A histidine, set between a cysteine and a serine on one strand, is the landmark of the site considered here. Around it lie further strands, loops carrying charged residues, and a helix with several hydrophobic side chains. The target is a HicB-like antitoxin of toxin-antitoxin system domain-containing protein, and the sequence used may be just one domain of it.

Target sequence: MMFDIILEKEEDGYWSVHCPALKGCHSQGSSKEEAIENMKEAIELYLEVAHEKAMTLTNSQSGLSLVTIAV

The binder is a nanobody (VHH) of 122 residues, numbered sequentially along the chain rather than by an antibody scheme.

Starting design: QVQLQESGGGLVQAGGSLRLSCAASGTISSIVLRGWYRQAPGKERELVAGIYRGGSTYYADSVKGRFTISRDNAKNTVYLQMNSLKPEDTAVYYCAVGLRSGPYFFEDDFYWGQGTQVTVSS

Structure prediction before any mutation:
Amino acid sequence: MMFDIILEKEEDGYWSVHCPALKGCHSQGSSKEEAIENMKEAIELYLEVAHEKAMTLTNSQSGLSLVTIAV
Amino acid sequence: QVQLQESGGGLVQAGGSLRLSCAASGTISSIVLRGWYRQAPGKERELVAGIYRGGSTYYADSVKGRFTISRDNAKNTVYLQMNSLKPEDTAVYYCAVGLRSGPYFFEDDFYWGQGTQVTVSS
């Protein structure tokens, strides 16, 4: 699974990152490499929480099905 | 532990301008992202604009070229200058901040203001 991320070096020397496909997913770091590693962890957590929310929704309502696919 | 106070909303005719302000107080030293969101009746809340602590900005496509986010660090205040307003910009506008509590942060963890109504009449 591949994600595009947008990085920018800030005036204070930090690197800010966001992932356009994942609304509201942000990271930062004092180096470009650190910011990227933090974004990888952020993406994994974001998707884990999203999966938990989907499970809660489908468990609480009849007629809904949760299907997980690999792309 | 962060309090946000929006102001500057109101009623304006299409083509007009408004400037929203959001003052932050409390534990503000950890704020790394400030932004504006909006919610129209019957719609989900959507991003309008954001500014990182270091100065980088980003905008929703629907407002690019018309809206400008800026800040005054001495007043701990972020602004949204809204020009060329359209009826579809009618919404409650919310100020939001992201705090550094670790290496990353999500919208679900933002602090939110109470919102200010913007109404654009034709």

All structures and all gains or losses in binding come from computation, and none has been checked by measurement. Each candidate is made from the best design so far, the current lead, and compared with it. At first this is the starting design, which cannot be placed on the target with confidence.

The first candidate carries G54K in CDR2 and is predicted to bind worse. A glycine gives way to a long, positively charged side chain, but neither version has a reliable pose, so no contact can explain the difference. G54 stays.

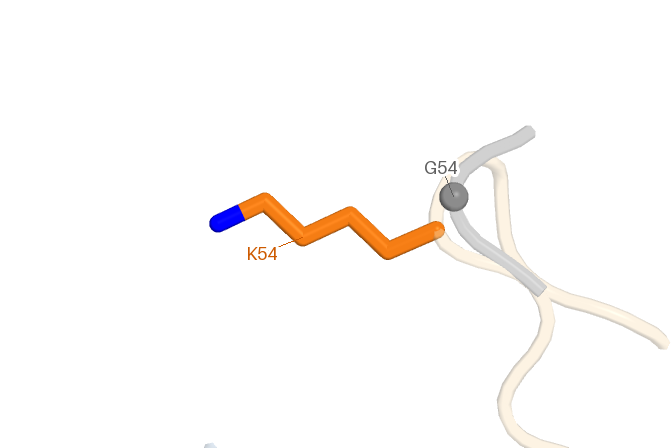
G54K, with the old binder laid onto the new pose and no target residue near enough to draw; in close-ups the old side chain is gray, the new one orange and the target's residues blue. Each close-up shows one of several predicted models, with close polar atoms joined by dashes; only those that persist from model to model count as bonds in the text.

G98V/F110L changes two positions in CDR3, and this candidate too is predicted to bind worse. One substitution adds a branched side chain and the other removes an aromatic ring. The pose remains uncertain and their effects cannot be separated, so the starting design is still the current lead.

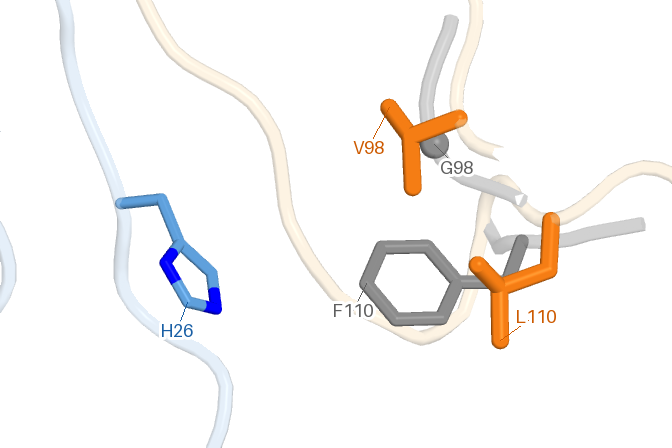
G98V/F110L, shown with target H26.

With S56Y in CDR2, the nanobody is predicted to bind far better, and a defined pose appears. The new tyrosine packs against I6 and H18 on the target's strands, while its backbone hydrogen-bonds to target E8. A ring can cover an aliphatic side chain and a histidine in a way that the small serine cannot, which plausibly gives the loop a place to settle. This candidate becomes the current lead.

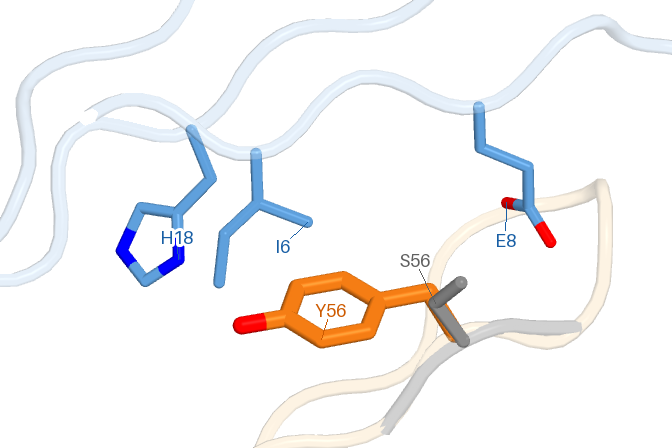
S56Y among target I6, E8 and H18, with the old binder laid onto the new pose.

Next door in CDR2, G55N gives a candidate that is predicted to bind far better than the current lead. Position 55 makes a backbone hydrogen bond to target E8 both before and after, so the changes lie elsewhere. Binder G54 gains a backbone hydrogen bond to E8, binder Y52 now packs on target V17, and framework R45 gains a backbone hydrogen bond to target K23, while binder F110 loses its packing on target H26. Asparagine tolerates many of the turn conformations that glycine adopts but is less flexible, so it may steady the loop. G55N is carried forward.

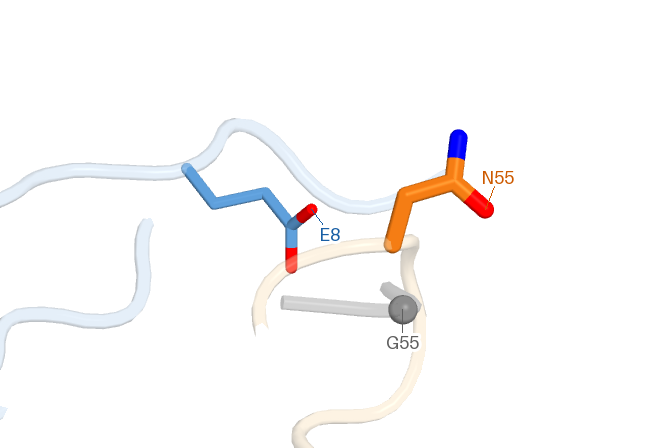
G55N beside target E8.

The candidate with Y58H, also in CDR2, is predicted to bind far worse. Binder Y58 rests against the target's H18 and H26, whereas the smaller, more polar histidine keeps no lasting contact. Binder Y52 is disturbed too: it gains a hydrogen bond to H18 but loses its packing on target V17 and H26 and its hydrogen bond to the V17 backbone. A new backbone hydrogen bond between binder E107 and target G24 evidently does not compensate. The larger ring seems to support its neighbor as well as covering the histidines, and Y58 is retained.

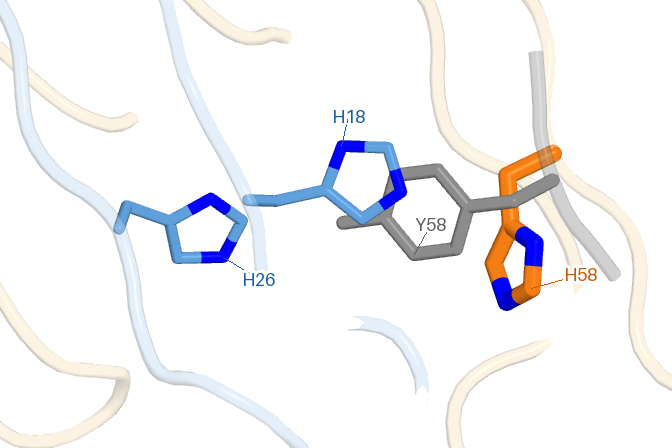
Y58H with target H18 and H26.

Much worse binding is predicted for F106P in CDR3. In the current lead, this phenylalanine lies against target C25 and the helix residues A42, L45 and Y46, a largely hydrophobic patch. With proline, the complex no longer has a dependable pose. Proline both removes the aromatic ring and restricts the backbone, and either could be responsible. The substitution is dropped.

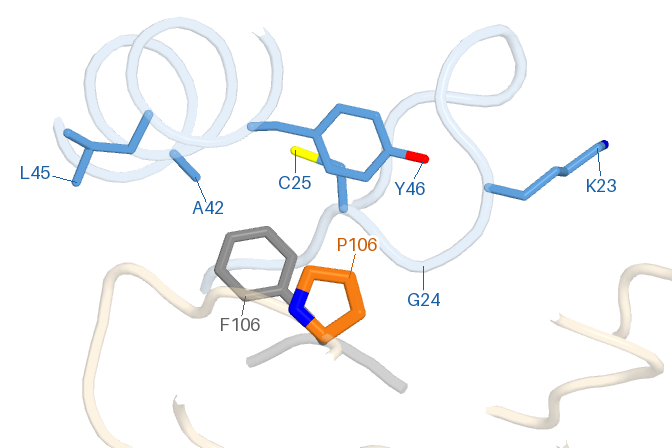
F106P with target K23, G24, C25, A42, L45 and Y46.

Y56W enlarges the ring at position 56 of CDR2, and the candidate is predicted to bind far worse. Tryptophan still packs on target I6 and H18 and keeps the backbone hydrogen bond to E8, but it lacks the hydrogen bond that Y56 makes to H18 in the current lead. Binder Y52 also loses its packing on target V17 and H26, and binder R45 its bond to target K23. The bulkier ring probably shifts the fit of the surrounding residues, so more aromatic surface brings no benefit. Y56 stays.

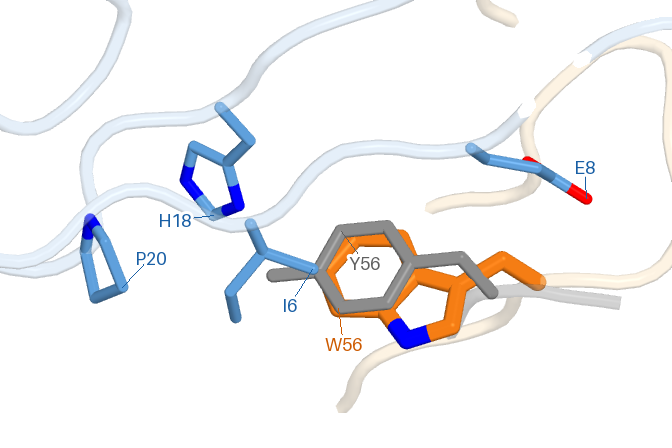
Y56W with target I6, E8, H18 and P20.

When CDR2 receives Y52I, the nanobody is predicted to bind much worse. Binder Y52 packs across target S16, V17, H18 and H26, and hydrogen-bonds to H26 and to the backbone of V17. Isoleucine is hydrophobic, but it is shorter and has no polar group to make such bonds. No convincing pose survives, and the current lead is unchanged.

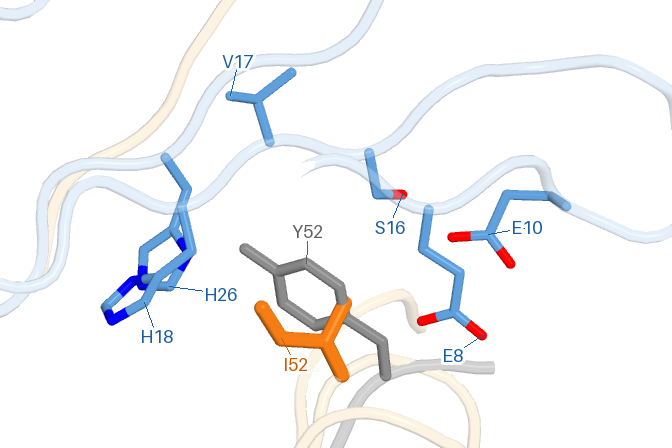
Y52I with target E8, E10, S16, V17, H18 and H26.

The CDR3 pair P103S/F110L is predicted to bind better. Serine does what proline did at position 103, forming a backbone-to-backbone hydrogen bond with target Q28 and packing on N38. Binder F110 only grazed target H26, and leucine makes no stable contact. Elsewhere, binder Y52 gains packing on target E8, binder E107 exchanges packing on target G24 for a backbone hydrogen bond with it, and binder R45 loses its bond to target K23.

A small adjustment of CDR3 along the target may be the cause, but neither substitution is tested alone. The earlier candidate containing F110L also carried G98V and had no reliable pose, so it cannot settle which one matters. Both substitutions pass into the current lead.

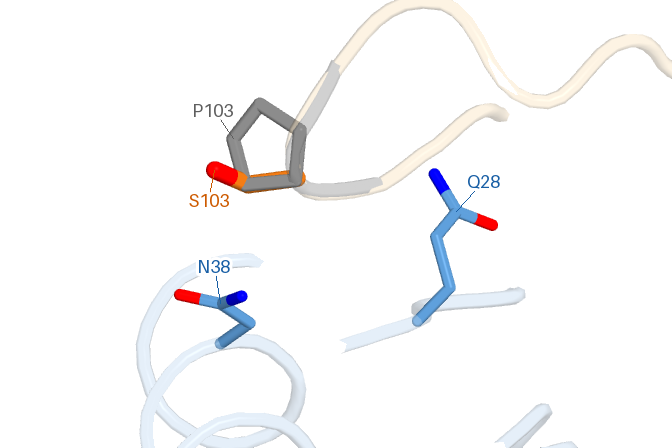
P103S with target Q28 and N38.

G54N returns to CDR2 and is predicted to bind far worse. In the current lead, binder G54 hydrogen-bonds through its backbone to target E8; with asparagine, the pose becomes uncertain. The same exchange was favorable at position 55, but adjacent residues in a turn can differ greatly in backbone angles and available room. The glycine is kept.

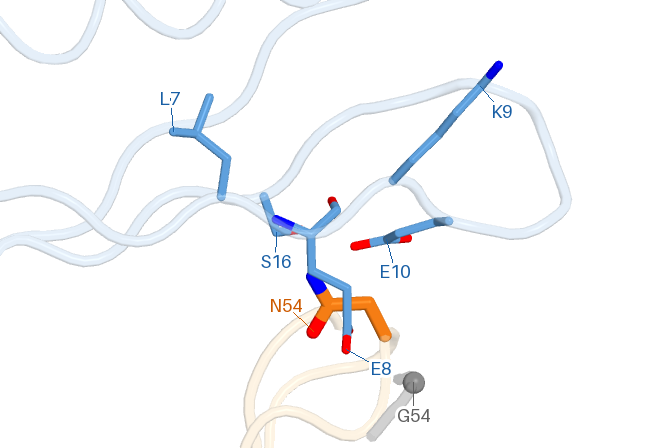
G54N laid onto the earlier design's pose, with target L7, E8, K9, E10 and S16.

For Y52N in CDR2, the prediction is again much worse binding. The tyrosine by now packs on target E8 as well as S16, V17, H18 and H26, and with asparagine the nanobody cannot be placed reliably. Asparagine offers polarity without a large hydrophobic surface, and isoleucine offered hydrophobicity without polarity. Together they suggest that the position needs tyrosine's combination of reach, flat ring and hydroxyl, and Y52 remains.

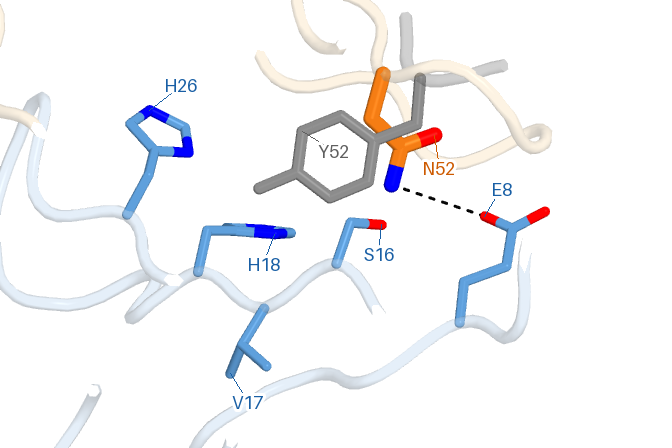
Y52N with target E8, S16, V17, H18 and H26.

A candidate with F106G in CDR3 is predicted to bind far worse. Glycine leaves no side chain to cover target C25, A42, L45 and Y46, and the defined pose is lost. Since flexible glycine fares poorly just as rigid proline does, the missing ring is the simplest shared explanation. F106 stays.

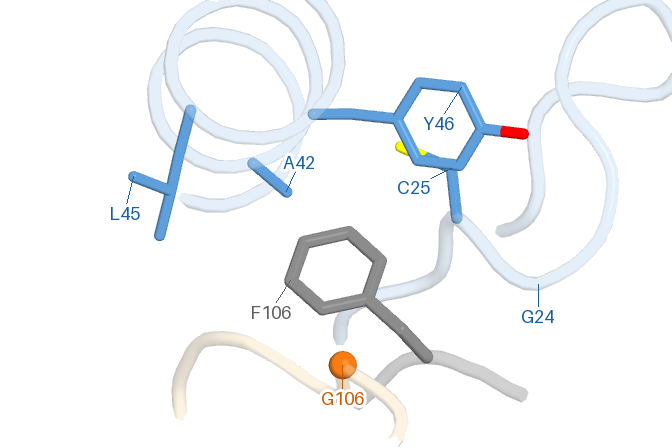
F106G with target G24, C25, A42, L45 and Y46.

G54R puts arginine into CDR2, and the nanobody is predicted to bind much worse. A positive charge might seem suited to the target's acidic E8 and E10, yet the pose in which binder G54 bonds to E8 gives way to an uncertain one. Lysine, asparagine and arginine have all ranked below glycine here, which suggests a need for glycine's small size or backbone freedom. The current lead stands.

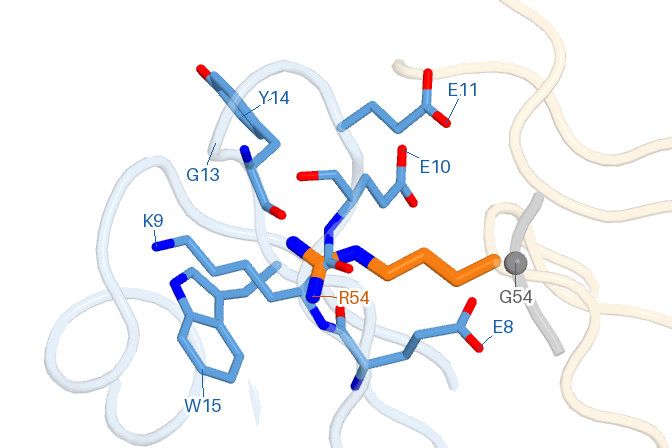
G54R laid onto the earlier design's pose, with target E8, K9, E10, E11, G13, Y14 and W15.

Far worse binding is predicted when CDR3 takes Y104N. Binder Y104 packs between S27 on the target's strand and E41, A42 and L45 on its helix. The asparagine version has no trustworthy pose, probably because a short amide cannot fill that space or shield its nonpolar surfaces. The substitution is discarded.

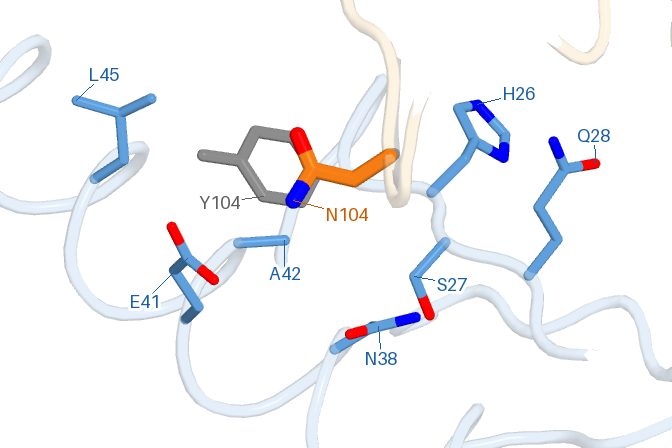
Y104N with target H26, S27, Q28, N38, E41, A42 and L45.

Y104F, at the same position, is predicted to bind about as well as the current lead. Phenylalanine packs on the same target residues, S27, E41, A42 and L45, and elsewhere binder Y58 gains a hydrogen bond to target H26. Read alongside Y104N, this implies that the ring does the work and the hydroxyl is dispensable. With no clear gain, Y104 is retained.

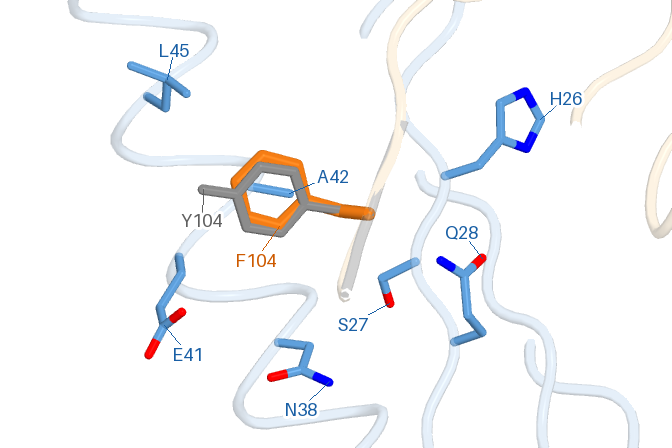
Y104F with target H26, S27, Q28, N38, E41, A42 and L45.

F106Y makes the reverse exchange in CDR3 and is predicted to bind far worse. The phenylalanine's packing on target C25, A42, L45 and Y46 is replaced by an uncertain pose, although only a hydroxyl has been added. That group may not fit, or may be buried without a hydrogen-bonding partner. Position 106 thus appears to need a ring with a nonpolar tip, and it keeps phenylalanine.

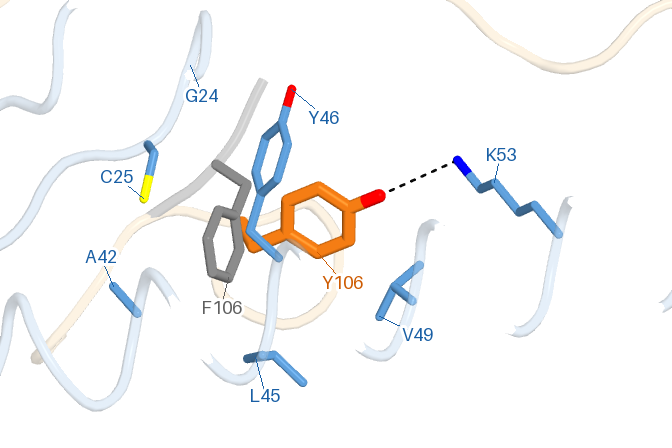
F106Y with target G24, C25, A42, L45, Y46, V49 and K53.

The best design overall carries G55N/S56Y/P103S/F110L. It has a confidently modelled interface and is predicted to bind far better than the starting design.

Final design: QVQLQESGGGLVQAGGSLRLSCAASGTISSIVLRGWYRQAPGKERELVAGIYRGNYTYYADSVKGRFTISRDNAKNTVYLQMNSLKPEDTAVYYCAVGLRSGSYFFEDDLYWGQGTQVTVSS

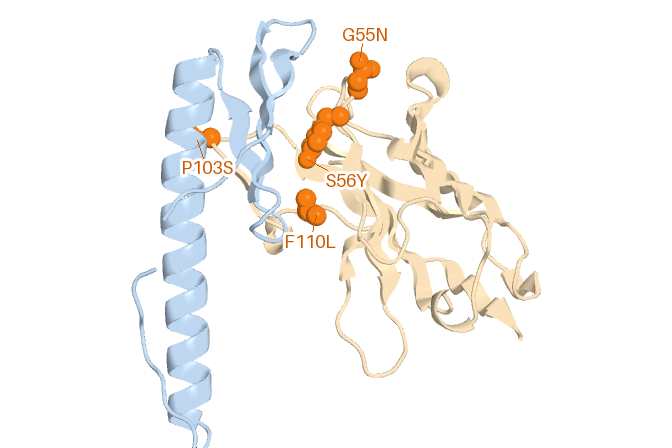
The whole final complex, with the target pale blue, the binder pale orange and the side chains that differ from the start as orange spheres.

The predictions favor a binder that covers the target's strands with CDR2 tyrosines. Y52 spans target S16, V17, H18 and H26 with both packing and hydrogen bonds, Y56 covers I6 and H18, and Y58 lies on both histidines. The intervening turn does best with glycine at 54 and asparagine at 55, its backbone bonding to target E8.

In CDR3, they favor aromatic rings against the target's helix: tyrosine or phenylalanine at 104, and phenylalanine at 106. The backbone of binder S103, F105 and E107 pairs with target Q28, H26 and G24, respectively, and S103 and L110 are supported only as a pair. Binder R53 and R100 form salt bridges with target E10 and D12, and binder E107 with target K23, although no candidate tests these charges.

The predictions argue against adding a side chain at 54, shrinking or removing the rings at 52, 58, 104 and 106, enlarging 56 to tryptophan, and placing a hydroxyl on the ring at 106.